The target was an HPt domain-containing protein from Paracoccaceae.

Target sequence: MIDWARIEELKAEVGEDAVAEVVEIFFEEVDEAMAALGSAGTPDALADALHFLKGSAQNVGMSDVAGACAAQEVDVRAGRRTAVDLPAIQTALRSARTELIQRLP

Starting nanobody binder, numbered sequentially along the chain: QVQLVETGGGLVQPGGSLRLSCTASGFTFSGRIGTWYRQAPGKQRELVAVIGGNGGSTNYTDSVRGRFTISRDNTKNMVYLQMNSLKPEDTAVYYCNVIGLKSWGQGTQVTVSS

Computed backbone of the complex, before any changes:
Amino acid sequence: MIDWARIEELKAEVGEDAVAEVVEIFFEEVDEAMAALGSAGTPDALADALHFLKGSAQNVGMSDVAGACAAQEVDVRAGRRTAVDLPAIQTALRSARTELIQRLP
Amino acid sequence: QVQLVETGGGLVQPGGSLRLSCTASGFTFSGRIGTWYRQAPGKQRELVAVIGGNGGSTNYTDSVRGRFTISRDNTKNMVYLQMNSLKPEDTAVYYCNVIGLKSWGQGTQVTVSS
């Protein structure tokens, strides 16, 4: 699910023709963060990576990605989770990317 | 109390280089997508470069790709723009920011002229 009100704010902020460039940076950061999640050696490193990804997703309107990250971050910090559910985050990300590509110029 | 301060602008000949610096107070760059924009006289402000929150990924407009490099140092709360092979069309006031922030600095003037 995309927060389209946030996407309109982003268009006004960076220019409509630059939104795709900003969104591409988020996808590249997610790829790096996903790799770091797979190699995280401590719960703190895992929680920090989820927090970072949550913040990036919120800034570009990817509310389902942010929600998946937030839920797992809470569980990691509470000691209820020791490994991230990467498929859940990847599914939310694929959905957000598809929706953005279909509706961005 | 949010402030952005751009420095490093100046007058330079075509083909020259400048390095711009961006200092923030009242917030931290860490975890935020950093940006550089420019505004030439009579034109709208345009995005020039963007850098991911921890500095791993960058993107640029086509007109500066290969010549400009954005970077960040989160421990110093700074973002930079290295500008090489400068051209007269790069003349503008340059502004830094982060995605989602509504405040702007004064900018720094870059003038490329023979």

All structures and outcomes described here were computational predictions, and none came from an assay.

The first round combined G52M, G56D and N59D in the binder's CDR2, and scoring placed its predicted binding far below the baseline, the starting design. Binder G52 had only grazed target I25 and E29, G56 had lacked a stable partner, and N59 had rested against target E21 and I25. The variant could not be placed reliably. New aspartates near an acidic surface and added bulk at 52 were both plausible causes.

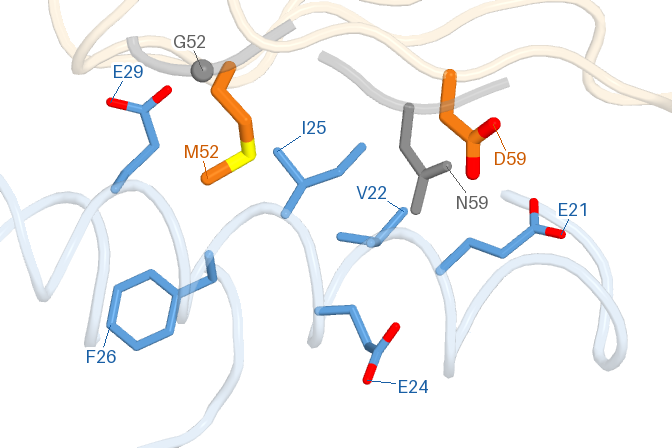
N59D and G52M near target E21, I25 and E29, with old side chains in gray, new ones in orange and target residues in blue. In every panel, a dashed line is a polar contact in that particular model; the description keeps to bonds found in a majority of the models.

After G52L, S57G and T58S, predicted affinity fell sharply relative to the baseline. Binder S57 had lain against target E28, while G52 and T58 had been marginal to the interface. Again no dependable pose emerged, so the effect of enlarging 52 could not be separated from that of trimming the other side chains.

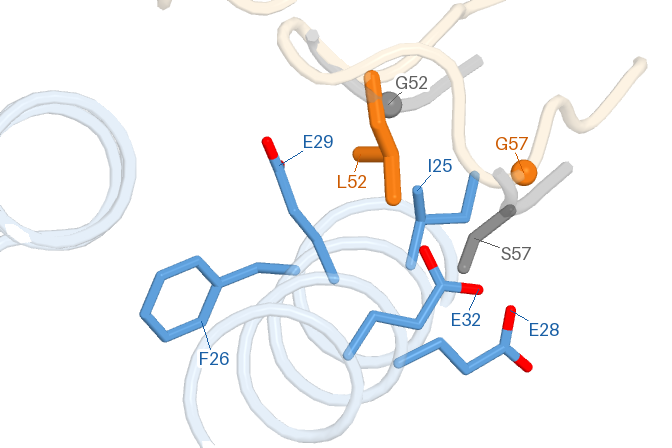
G52L and S57G near target I25, E28 and E29.

With G53F in place, predicted binding was stronger, and this design became the baseline. The glycine had offered only a backbone hydrogen bond to target E29. Phenylalanine kept that bond and lay against target F26, E29, A33 and S56, suggesting that it covered a partly hydrophobic patch left vacant before. Binder N54 also engaged E29, and framework Y37 bonded to the backbone of target E13, although binder N59 lost touch with target I25.

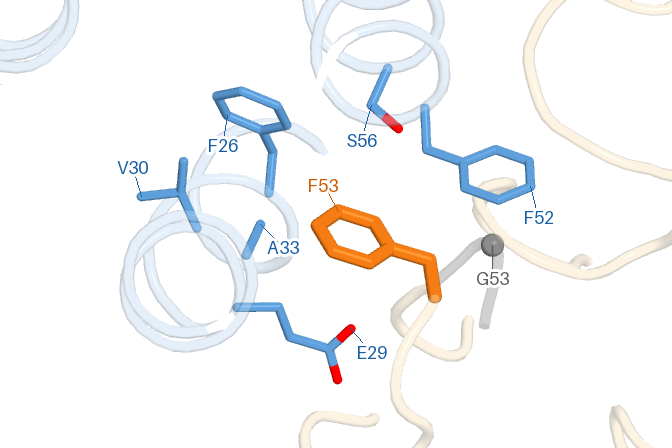
G53F among target F26, E29, A33, F52 and S56.

The single edit G52S greatly underperformed the baseline in the predictions. Serine reached target E29, which glycine had scarcely met, but binder N54 lost its backbone bond to E29 and its packing against E29 and E32. In the loop as it then stood, even a small side chain at 52 appeared to displace a useful neighbour.

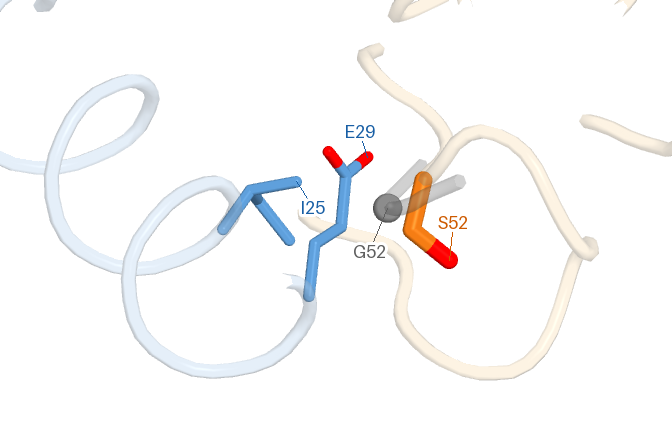
G52S beside target I25 and E29.

Scoring of G52F, F53L, G100Y and L101R put predicted binding far beneath the baseline. The set removed the ring at binder 53 and replaced CDR3 G100, whose backbone had bonded to target E13. Binder G52 and L101 had contributed little direct contact. Without a trustworthy model of the complex, the loss could not be assigned to either loop.

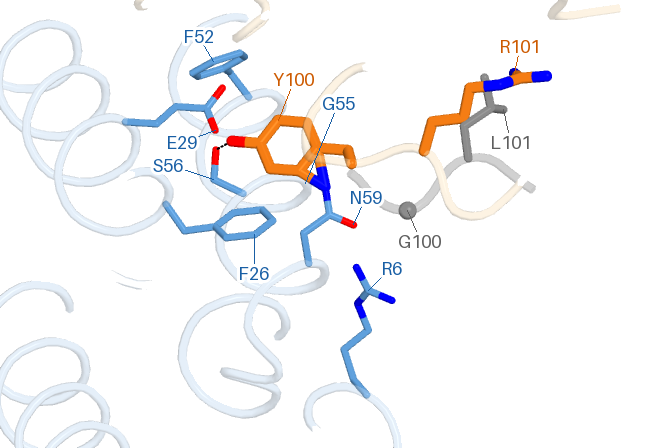
G100Y and L101R, shown with target R6, F26, F52 and N59.

Predicted affinity dropped steeply following G52N. Unlike the glycine, asparagine formed a hydrogen bond to target E32, and binder I33 and N59 gained packing on target E29 and I25, respectively. However, binder F53 and N54 both lost their backbone bonds to E29. As with G52S, the new contact seemed a poor exchange for the loop's hold on that glutamate.

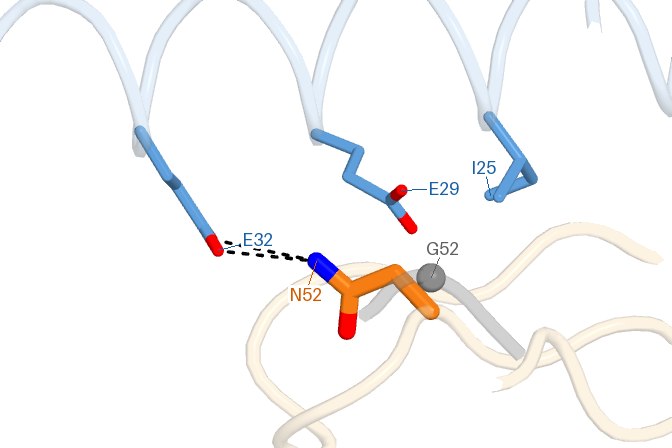
G52N near target I25, E29 and E32.

With G52A, G56Y and G100N, modelled binding was much weaker than for the baseline. In that baseline, the backbones of binder G56 and G100 had bonded to target E29 and E13, respectively. The variant had no convincing pose. Glycine permits close approach and unusual backbone angles, and any of these replacements might have removed that freedom.

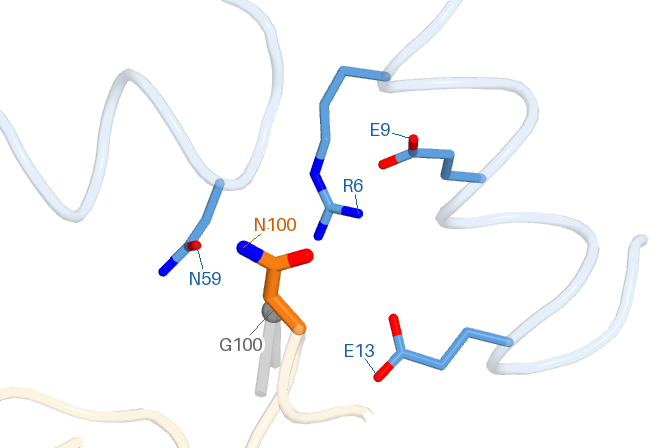
G100N near target R6, E9, E13 and N59.

The set G52L, N54R, S57A and N59V stood far behind the baseline in predicted binding. Binder L52 now met target I25, F26 and E29, and V59 added V22 and I25 to the existing E21 contact. R54 kept the backbone bond to E29 but lost the asparagine's bond to E32. A57 gave up the serine's bonds to E28 and E29, and the backbones of binder G55 and G56 also released E29. Extra hydrophobic contact apparently did not compensate for the lost polar network.

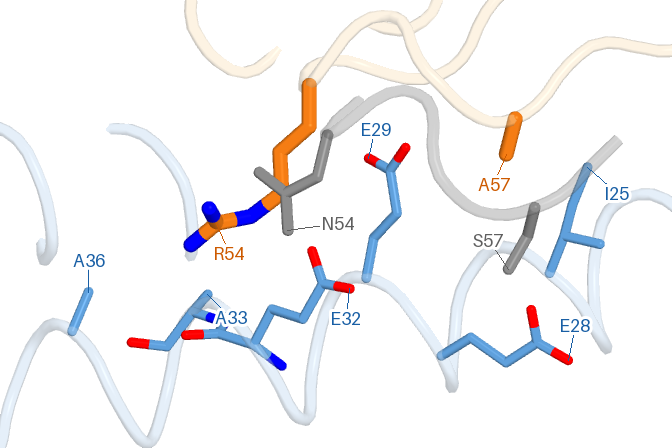
N54R and S57A near target E28, E29 and E32.

Scoring of I33T, G52S, F53Y and N54R placed predicted binding above the baseline, and all four edits were carried forward. In CDR1, T33 kept the isoleucine's contact with target F26, gave up I25 and added a hydrogen bond to E29. Binder S52 rested on E29, Y53 retained the backbone bond to it while lying against target F52, and R54 formed a salt bridge with E32. Binder N59 gained bonds to target E24 and the E21 backbone, while G55, G56 and S57 lost hydrogen bonds. G52S had been harmful alone, so its effect probably depended on its neighbours, but no single edit could be credited.

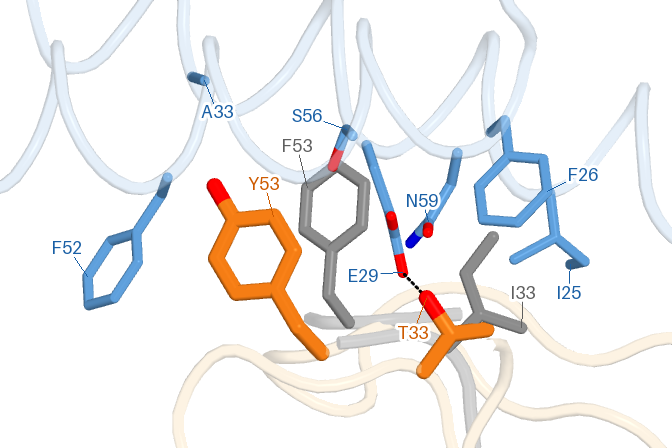
F53Y and I33T near target F26, E29 and F52.

Following I51Y, R54Y, S57G and L101Q, computed affinity decreased greatly. Binder Y54 spread across target E29, E32, A33 and F52 but could not replace the arginine's salt bridge. G57 abandoned the serine's contact with target E28, and binder N59 lost its bonds to E21 and E24. Positions 51 and 101 remained peripheral. Broader packing again seemed insufficient when polar contacts were lost.

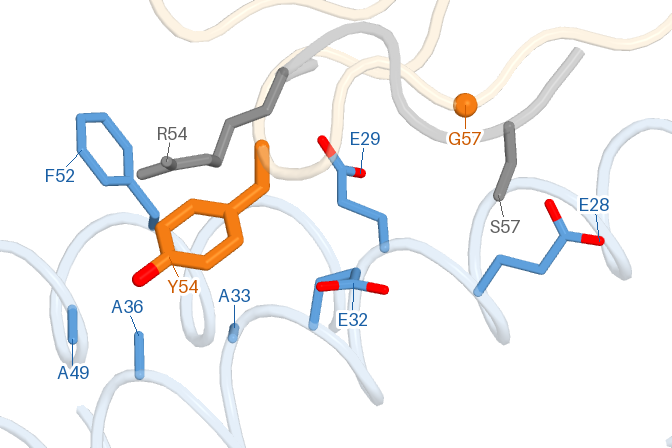
R54Y and S57G near target E28, E29, E32 and F52.

With Y53R, N59R and I99T in place, predicted binding was far weaker than for the baseline. Binder R53 added a bond to target S56, and R59 exchanged the asparagine's hydrogen bonds for salt bridges with E21 and E28. In CDR3, I99 had touched target L10, F26 and N59, whereas threonine reached only L10. The pose shifted, breaking the bond from binder Y37 to target E13 and the bridge from R54 to E32. Complementary charge was evidently not enough.

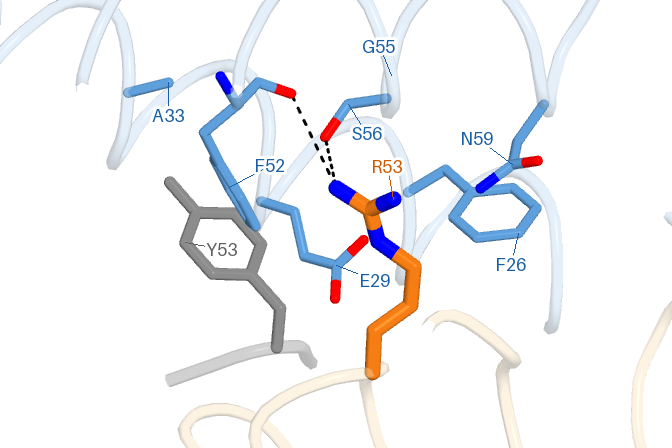
Y53R near target E29, F52 and S56.

V50L, I51P, I99F and G100F together fell far short of the baseline in predicted binding, and gave no reliable pose. Binder V50 had sat against target I25, with I51 at the margin, while I99 and G100 had held CDR3 to the target. Larger side chains might have crowded these sites, or proline might have distorted the strand entering CDR2.

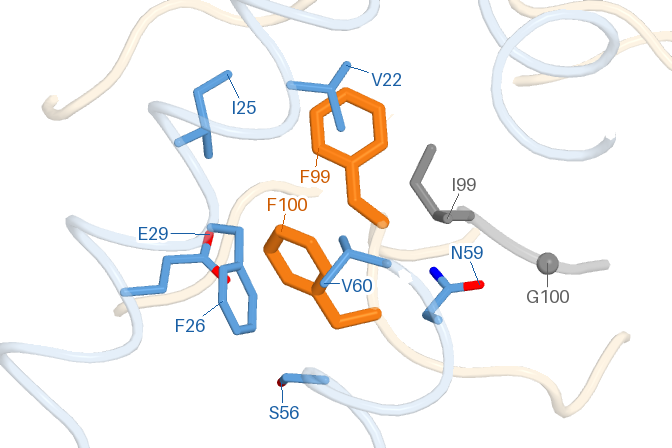
I99F and G100F, shown with target V22, I25, F26 and N59.

Scoring of G56H left predicted binding about level with the baseline, which was retained. Histidine touched and hydrogen-bonded to target E32, where glycine had by then no lasting contact. The contacts did not explain why this brought no gain.

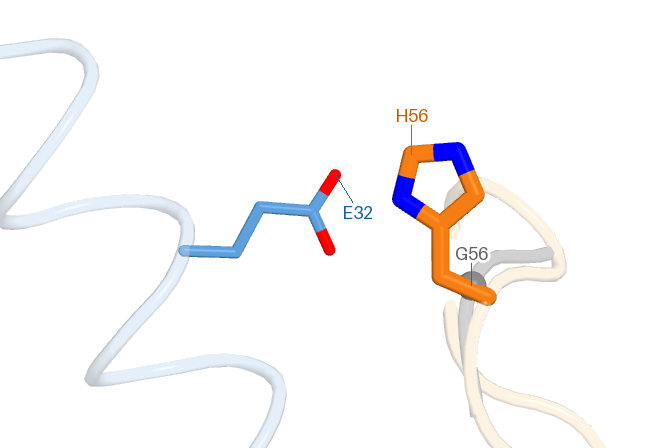
G56H beside target E32.

Predicted affinity declined sharply after V50L, S52T, I99W and L101K. The edits enlarged the binder residues facing target I25, E29 and the L10/F26 patch, and put a charge at the peripheral position 101. No credible pose was obtained. This second failure with leucine at 50 and an aromatic residue at 99 suggested limited room, although neither edit was isolated.

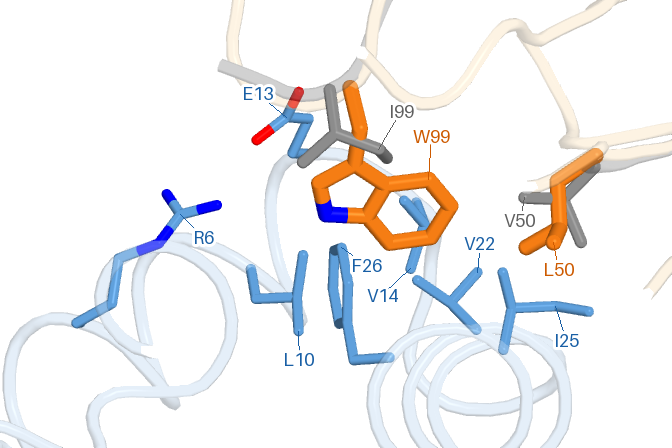
I99W and V50L laid onto the earlier design's pose, near target L10, V22, I25 and F26.

With T33I, V50Q, S52Y and R54Y, binding was predicted to be much weaker than for the baseline. The set removed the hydroxyl that linked binder 33 to target E29 and the charge that paired binder 54 with E32. It also added bulk opposite target I25 and E29. The complex could not be modelled with confidence, leaving each of these explanations open.

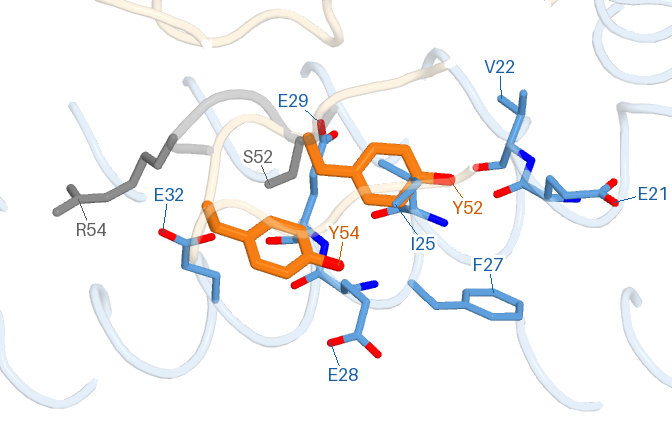
R54Y and S52Y laid onto the earlier design's pose, with target I25, E28, E29 and E32.

The combination F29I, V50T and Y53N outperformed the baseline in the predictions and replaced it. Binder 29 stayed out of steady contact, and T50 rested on target I25 as the similarly shaped valine had. N53 preserved the tyrosine's contacts with target E29 and F52 and added hydrogen bonds to S56 and the F52 backbone. Binder S30 gained a backbone bond to target H51, T33 bonded to target N59, and R54 lay against F52. Binder L47 left target A18, and binder N59 lost its bonds to E21 and E24. The new polar contacts offered a plausible explanation, though the edits were not tested separately.

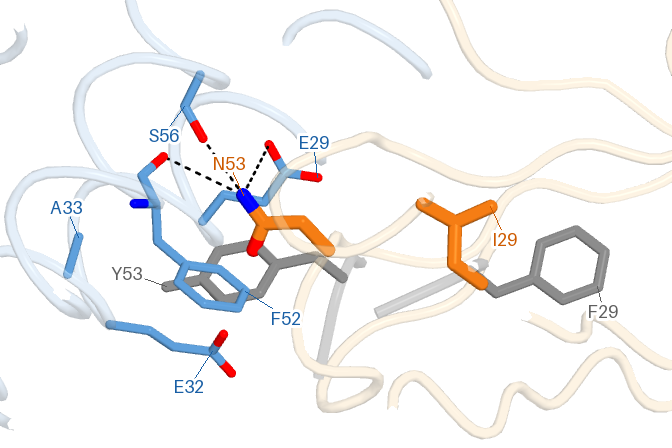
Y53N and F29I, shown with target E29, F52 and S56.

Scoring of N53G alone placed predicted binding far below the baseline, with no dependable pose. The edit removed the side chain that had bonded to target S56 and the F52 backbone. The starting design had tolerated glycine here, so the remodelled interface appeared to have come to rely on that side chain.

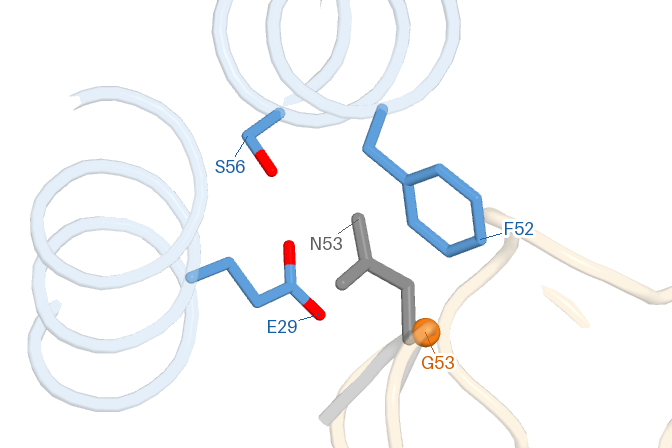
N53G laid onto the earlier design's pose, near target E29, F52 and S56.

Following R54G, predicted affinity fell greatly, and the binder again could not be positioned reliably. In this baseline, the arginine's contact had been packing against target F52 rather than a salt bridge. Losing that cover, reducing positive charge near an acidic surface or loosening the loop could each have contributed.

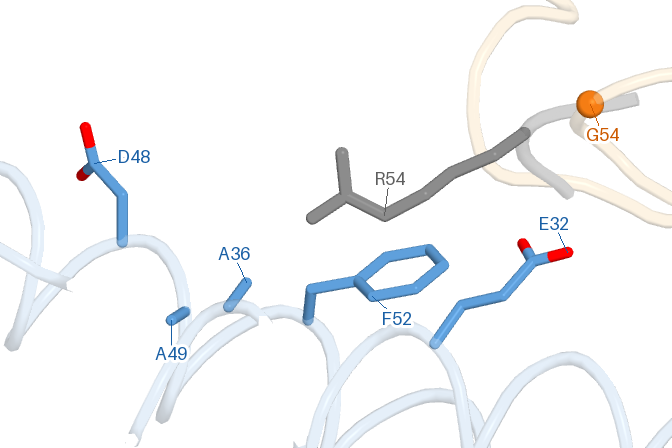
R54G near target E32, D48 and F52.

The best design overall was the one produced by F29I, V50T and Y53N. It differed from the start by F29I, I33T, V50T, G52S, G53N and N54R, had a confidently modelled interface, and was predicted to bind far better.

Final binder sequence: QVQLVETGGGLVQPGGSLRLSCTASGFTISGRTGTWYRQAPGKQRELVATISNRGGSTNYTDSVRGRFTISRDNTKNMVYLQMNSLKPEDTAVYYCNVIGLKSWGQGTQVTVSS

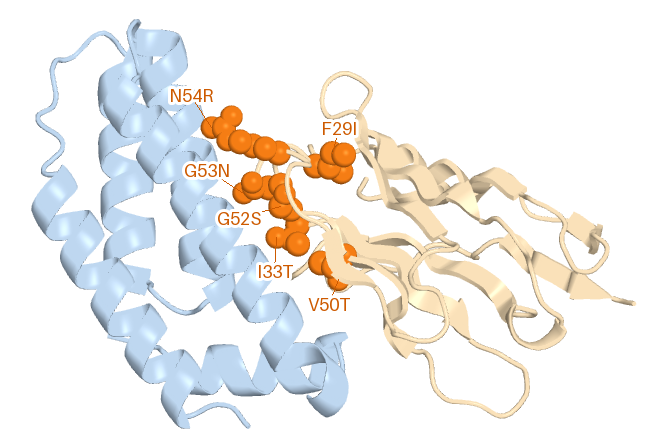
The whole final complex, with the target in pale blue, the binder in pale orange and side chains that differ from the start as orange spheres.

The predictions favored a binder that met this helical, glutamate-rich face with well-placed hydrogen bonds and compact packing. Target E29 was central, engaged by the hydroxyl of binder T33, the small S52 and the backbone of N53. Asparagine at binder 53 also reached target S56 and F52, and arginine at 54 covered F52. These were the positions where a lone change to glycine was predicted to be very costly. Binder S57 supplied a hydroxyl for target E28, the S30 backbone bonded to H51, and binder N59 rested on E21. The nonpolar sites suited modest branched side chains: threonine or valine at binder 50 against target I25, and isoleucine at 99 against L10 and F26. Binder Y37 and the backbone of G100 held target E13.

The predictions disfavored large residues at binder 50, 52, 99 and 100, although that evidence came from combined edits. They also weighed against adding packing or salt bridges at the expense of established polar contacts, especially those to target E29. Serine at binder 52 was favored only alongside other changes, so the CDR2 loop was best judged as a unit.